# Tuning a minibinder against a spider MATH domain

The target is a MATH domain-containing protein from the spider Araneus ventricosus, and the binder is a 65-residue minibinder.

Target sequence: MAEASENRMVDIARDVDLGNSAHKFSYSFKLLNLRMTEPWTFRKKFSTGCESGPSSWSCEMVFHKVEDNGKVSFPVTIKRTDSGSNGLDVVVNPQIRDDFGRNLSERWVLQGGSILGGDAITRILEADFSNTEEGFCLILEFQVQIFIFVSSCHSPSTV

Starting binder: SNLDNYVAFVLGNTVYVMDEDGNIVFSVPVKGYSSFSEEPKLRFIDDETLEVETDGRIFLLKRVQ

The site is mostly a strand surface, where the target's hydrophobic V91, F147 and F149 lie among polar residues such as K24, D89, N93 and Q111. A loop contributes R107.

All structures and binding effects here are computed predictions, not measurements. Each candidate mutates the current lead, initially the starting binder, and is compared with it.

## The first strand and nearby loops

Is the combination L3->I, L11->Q, E20->D and D21->E tolerated without loss of affinity? L3's backbone hydrogen-bonds to target R107, and L11 rests against target A22, D89, V90, V91 and F149. E20 and D21 graze the area around target F147.

Prediction: No, much affinity is lost, and no reliable complex emerges. A polar amide may suit leucine's largely hydrophobic patch poorly, but the mutations cannot be separated.

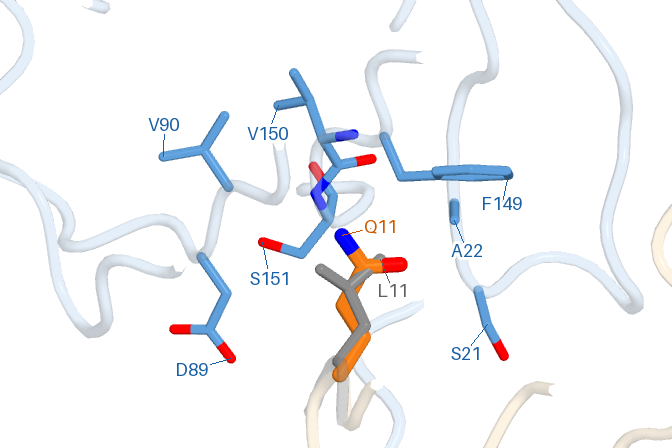
L11->Q near target A22, D89 and F149, with the old side chain gray, the new one orange and target residues blue. Here and below, any dashes link polar atoms that lie close in one sampled model; the text counts only contacts that most of the models share.

Do Y6->F, V7->L and L11->Q make the binder less effective? Y6's backbone bonds to target R107, V7 contacts target N93, and L11 covers its patch.

Prediction: Yes, far less effective, with no dependable binding geometry. The other mutations are conservative, so suspicion falls on the recurring L11->Q.

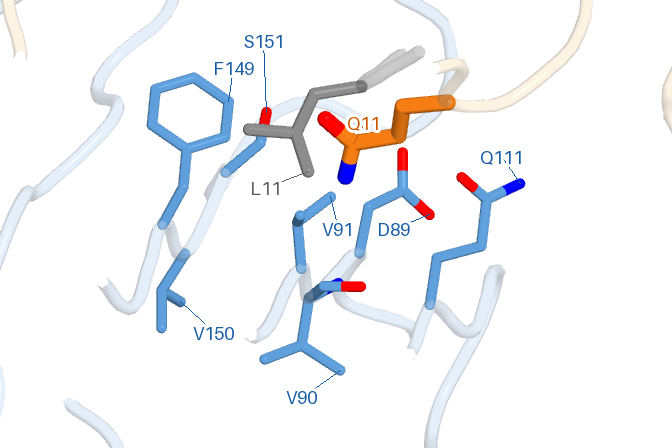
L11->Q beside target V90, V91 and F149.

Does binding get worse or better with A8->P? This first-strand alanine only brushes target V109.

Prediction: Better, most likely, and this becomes the current lead. P8 lightly touches target R107, while binder E39 gains contact with target Q111. Proline may hold the backbone in a useful shape.

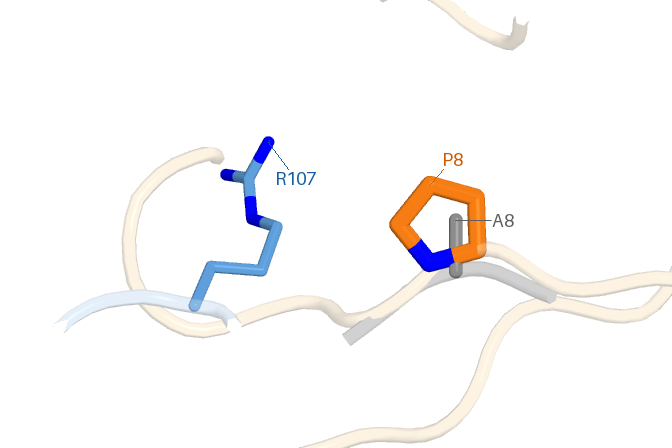
A8->P beside target R107.

## The loop by target Q111

Where does E39->N stand relative to the current lead? The glutamate lies against target Q111.

Prediction: About level, so the lead stays. N39 only skims target Q111 and R123, suggesting that glutamate's contact adds little.

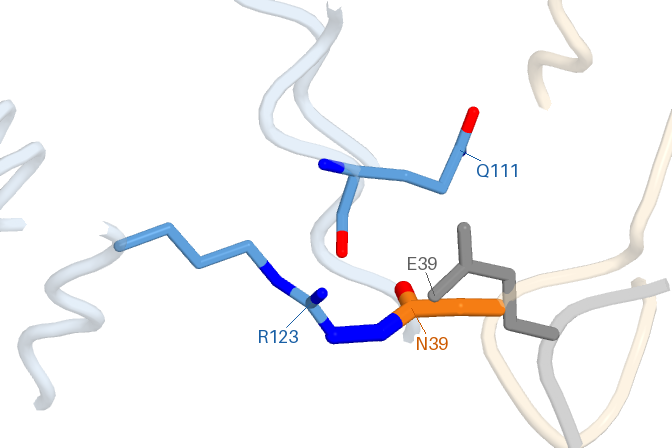
E39->N near target Q111 and R123.

## The surface around target F149

Is the variant with D4->E, L11->Y, M18->F and D21->V a stronger binder, a weaker one or unchanged? D4 grazes target R107, and D21 target F147. L11 contacts target D89, V90, V91 and F149, while second-strand M18 lies on target N93, F147 and F149.

Prediction: Much weaker, without a credible complex. Either new aromatic ring could crowd the interface.

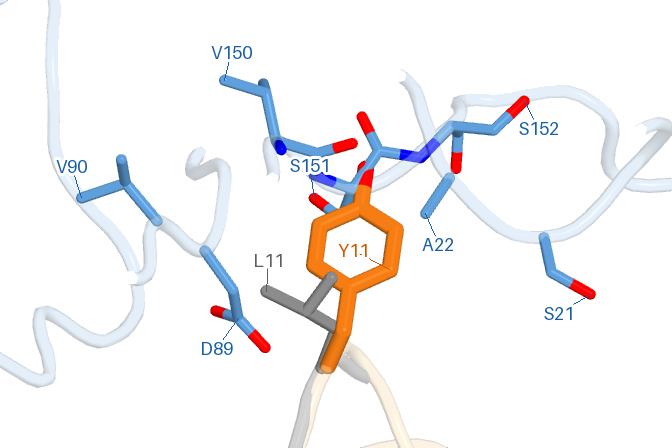
L11->Y near target A22, D89 and V90.

Can the binder take F9->P, L11->Y and D21->M without losing affinity? F9 and L11 both touch target V91 and F149, and D21 brushes target F147.

Prediction: No, affinity falls sharply and the binder's placement is uncertain. Proline removes an aromatic ring and a backbone hydrogen-bond donor, though tyrosine could also be responsible.

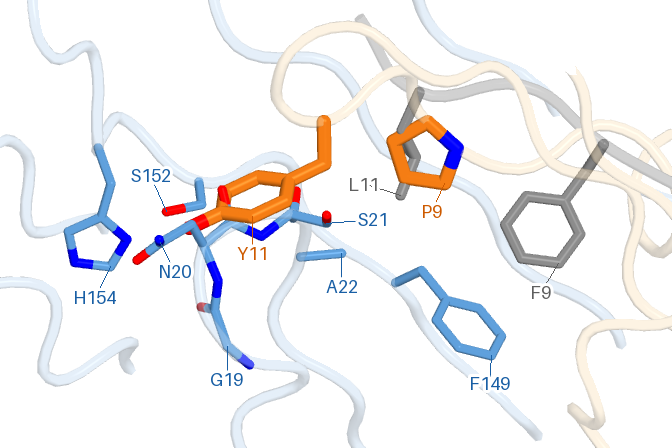
L11->Y and F9->P, with target S21, A22 and F149.

Do L3->R, L11->S and G22->A render the binder less effective? The backbones of L3 and G22 bond to target R107 and K24 respectively, and L11 sits against target V91 and F149.

Prediction: Yes, far less effective, with no trustworthy fit. Serine would leave much of leucine's patch uncovered, one possible cause among these mutations.

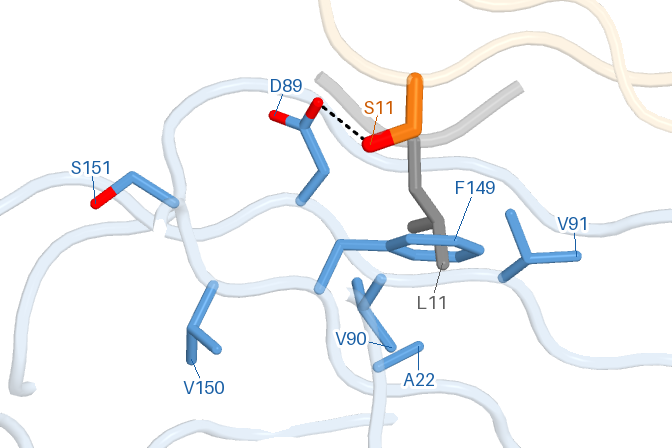
L11->S near target V90, V91 and F149.

Is binding worse or better with M18->F alone? Methionine stretches across target N93, F147 and F149.

Prediction: Much worse, most likely, and no convincing complex forms. Hydrophobicity alone seems insufficient: a rigid ring probably cannot follow this surface as a flexible chain does.

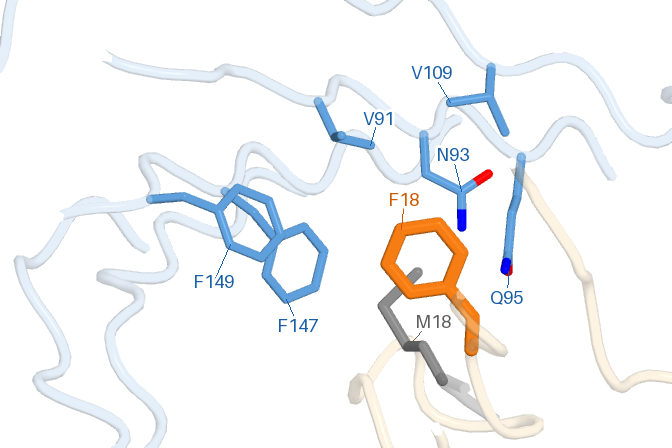
M18->F among target N93, F147 and F149.

## The interface margin

Where do E39->N, K41->I, F44->Q and R63->K leave the binder relative to the lead? E39 contacts target Q111 and F44 grazes target R107. K41 and R63 have no lasting target contact.

Prediction: Ahead, and all four carry forward. None of the new residues steadily touches the target, but binder L11 gains contact with target A22, V150 and S151. The benefit may come indirectly through better seating, with no single mutation identifiable as its source.

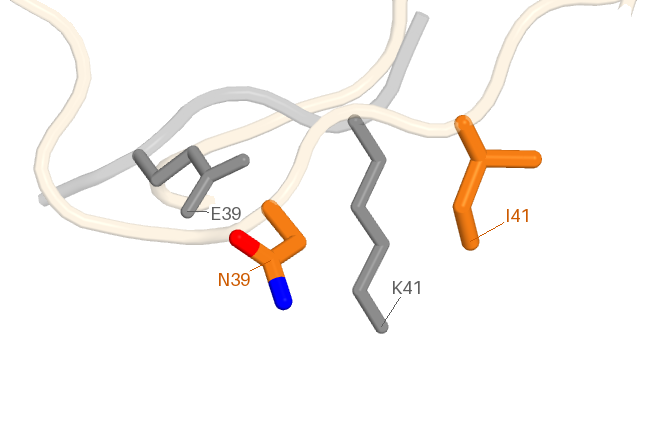
E39->N and K41->I, with no target residue close enough to draw.

## The patch by target V90

Does L11->K give a stronger binder, a weaker one or no change? Leucine now nestles against target A22, D89, V90, F149, V150 and S151.

Prediction: A much weaker binder, with no reliable docking arrangement. Even with acidic target D89 nearby, partly burying a charge here probably costs too much.

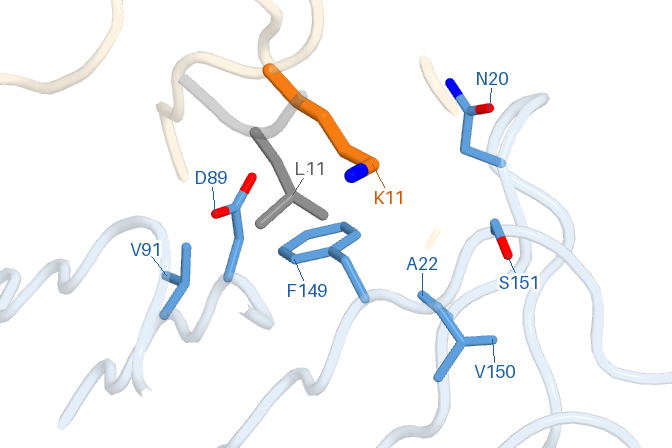
L11->K near target A22, D89 and F149.

## Loops and strand contacts

Are N5->D, S35->K and T54->V tolerated without loss of affinity? S35 contacts target Q111, while N5 and T54 make no persistent target contact.

Prediction: No, the loss is large. None of the replacements holds a target contact. Binder L11 loses target A22, and binder P40 loses a backbone bond to target R107. These distant changes suggest altered seating but do not identify the cause.

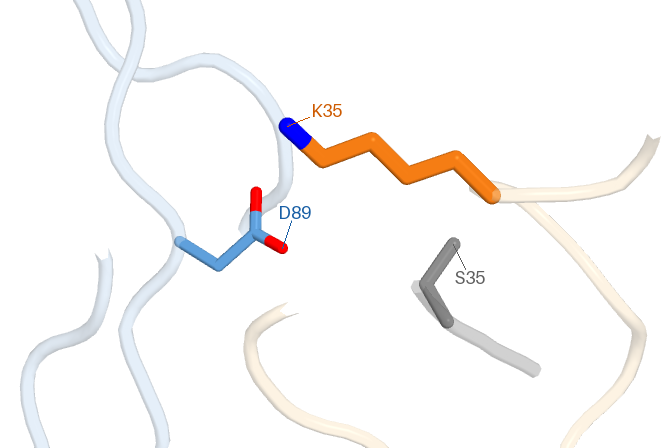
S35->K, with target D89.

Do N5->Q, F9->Y, G22->A and L42->M make the binder less effective? F9 rests on target V91 and F149, G22's backbone bonds to target K24, and L42 brushes target R107. N5 has no steady partner.

Prediction: Yes, far less effective. The binder shifts: Y9 keeps its neighbors, but binder A22 trades the K24 bond for contact with target F147, and L11 loses target A22, V90 and V150. New hydrogen bonds to target E106 and R107 apparently cannot compensate.

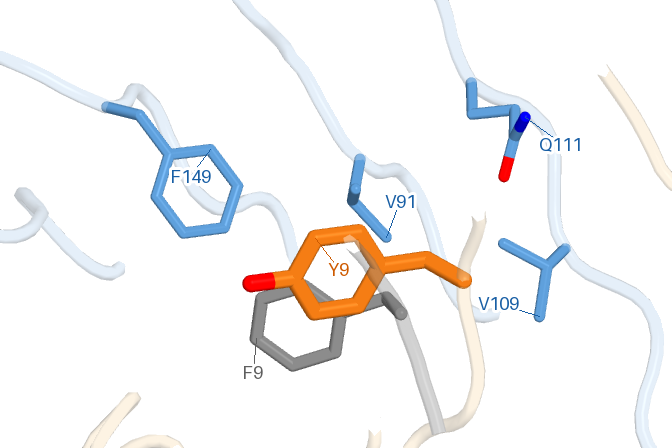
F9->Y near target V91 and F149.

Does binding get worse or better with N5->Q, L11->F, G12->P and L42->F? L11 fills its patch, G12's backbone bonds to target D89, L42 skims target R107, and N5 lacks a stable contact.

Prediction: Much worse, most likely. F11 covers the patch and F42 meets target R107, but P12, lacking a backbone NH, only rests against D89. Binder V7 loses target N93, M18 loses target F147, and P40 loses its R107 bond. Added bulk, the proline or both may disturb the fit.

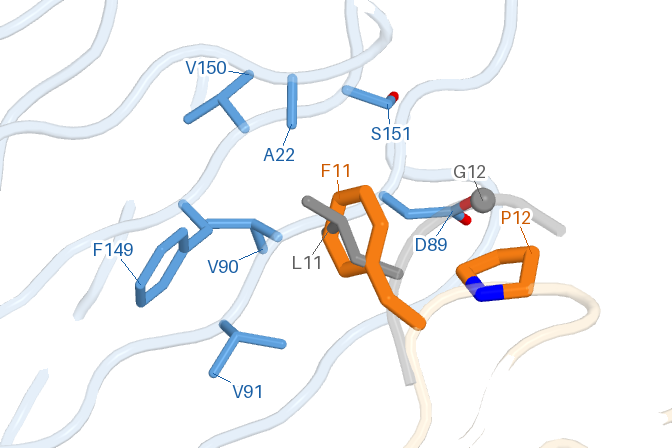
L11->F and G12->P near target D89, V90 and F149.

Where does the variant with D4->Y, N13->K, M18->Q and S37->N stand? D4 grazes target R107, and M18 spans target N93, F147 and F149. N13 and S37 have no regular target partners.

Prediction: Behind the lead. Y4's backbone bonds to R107, and Q18 hydrogen-bonds to N93 while still touching both rings. Glutamine may be too polar for those rings, although its effect is not isolated.

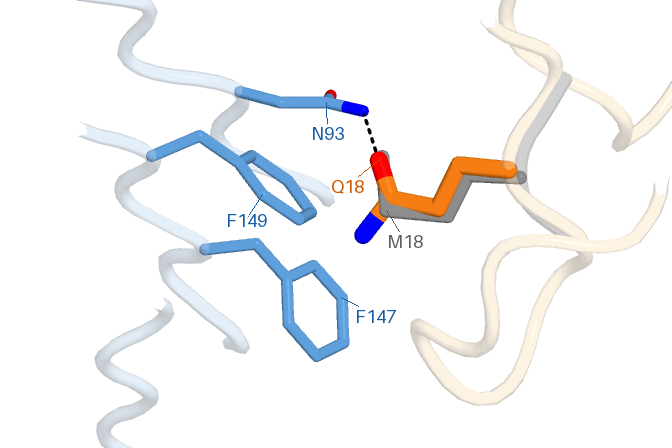
M18->Q beside target N93, F147 and F149.

Do D4->R, P8->E, E20->T and G22->E make binding stronger, weaker or no different? D4 brushes target R107 and P8 leans on it. E20 skims target Q95, R97, Q145 and F147, and G22's backbone bonds to target K24.

Prediction: Much weaker, with no well-defined complex. Replacing proline and glycine could disrupt backbone shape, and binder R4 might repel target R107.

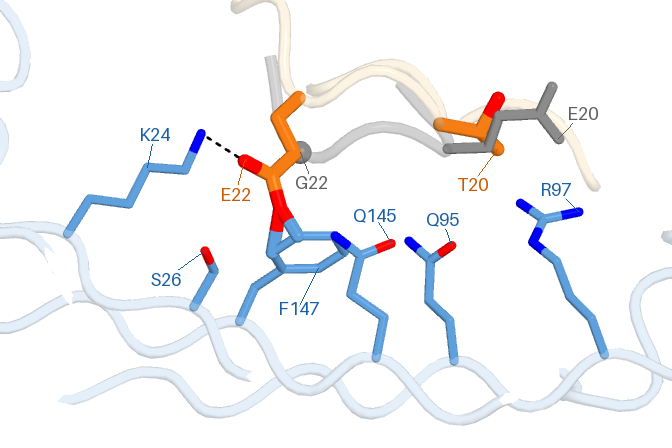
G22->E and E20->T near target K24, R97 and F147.

## The polar rim

Is N5->K tolerated without loss of affinity? This loop asparagine has no sustained target contact.

Prediction: Yes, affinity is about unchanged, and the lead stays. Lysine finds no steady partner either, probably remaining in solvent.

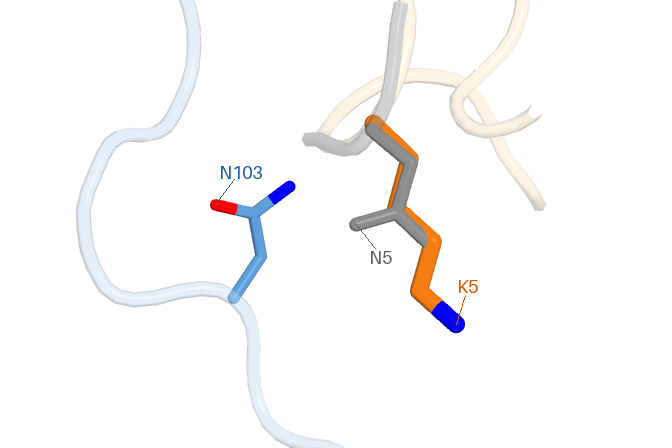
N5->K near target N103.

Do N5->D, N13->K and S35->K make the binder less effective? Of the original residues, only S35 steadily touches the target, at Q111.

Prediction: No, more effective, and this becomes the lead. D5 forms a salt bridge with target R97, K35 contacts Q111, and K13 stays free. Backbone bonds from binder V10 to target Q111 and binder P40 to target R107 disappear.

The salt bridge may help, but N5->D and S35->K fared badly alongside T54->V. That mutation may have hurt, or N13->K may matter indirectly.

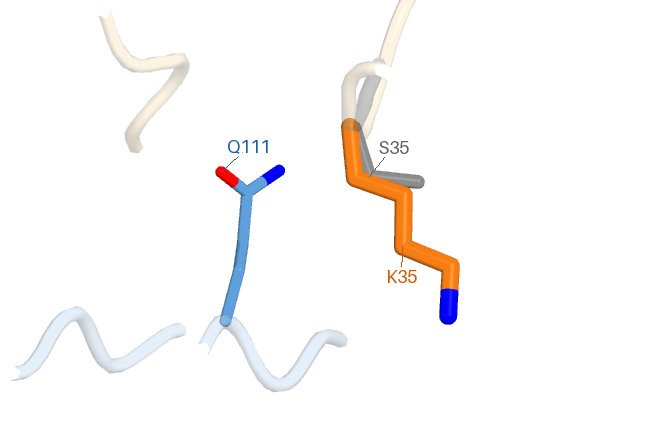
S35->K beside target Q111.

## The contact with target V91

Is binding worse or better with F9->L? Phenylalanine lies against target V91 and F149.

Prediction: Worse, most likely. L9 retains both neighbors, binder V10 regains its bond to target Q111, and binder Y16 bonds to the backbone of target L18. The smaller side chain probably covers the hydrophobic surface less fully than the ring.

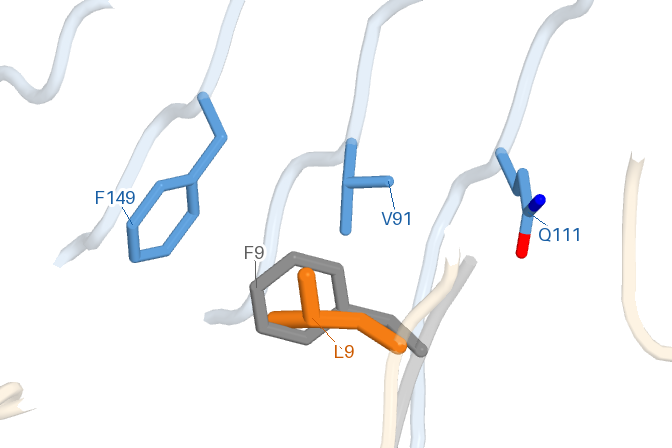
F9->L near target V91 and F149.

## What this target wants

The best design carries N5->D, A8->P, N13->K, S35->K, E39->N, K41->I, F44->Q and R63->K. It is predicted to bind far better than the start, with a confidently modelled interface.

Final binder: SNLDDYVPFVLGKTVYVMDEDGNIVFSVPVKGYSKFSENPILRQIDDETLEVETDGRIFLLKKVQ

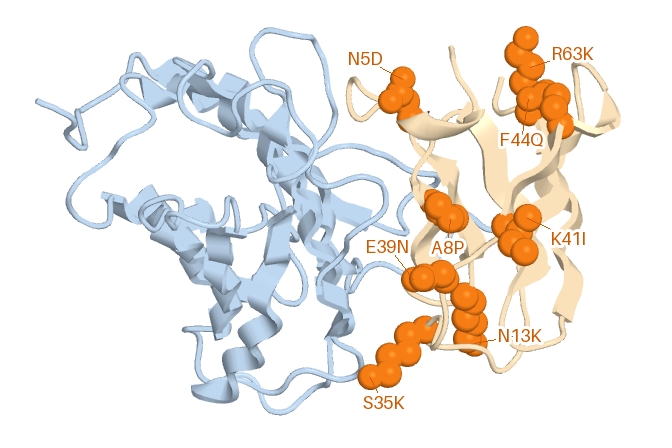
The final complex, with the target pale blue, the binder pale orange and side chains that differ from the start as orange spheres.

The predictions favor a closely fitted hydrophobic center around target F149: phenylalanine at binder position 9, leucine at 11 and flexible methionine at 18. Single mutations argue against leucine at 9, lysine at 11 and phenylalanine at 18. Polar or aromatic residues at 11 also fared badly, though always in combinations.

Around that center, they favor proline at 8 and keeping the backbone bonds from binder L3 and Y6 to target R107, G12 to target D89, and G22 to target K24. Both glycines look best left alone, on evidence from combined mutations. At the rim, binder D5 facing target R97 and binder K35 against target Q111 are favored in the final combination. Avoid trading central fit for extra hydrogen bonds, since several candidates gained such bonds and were still predicted to bind more weakly.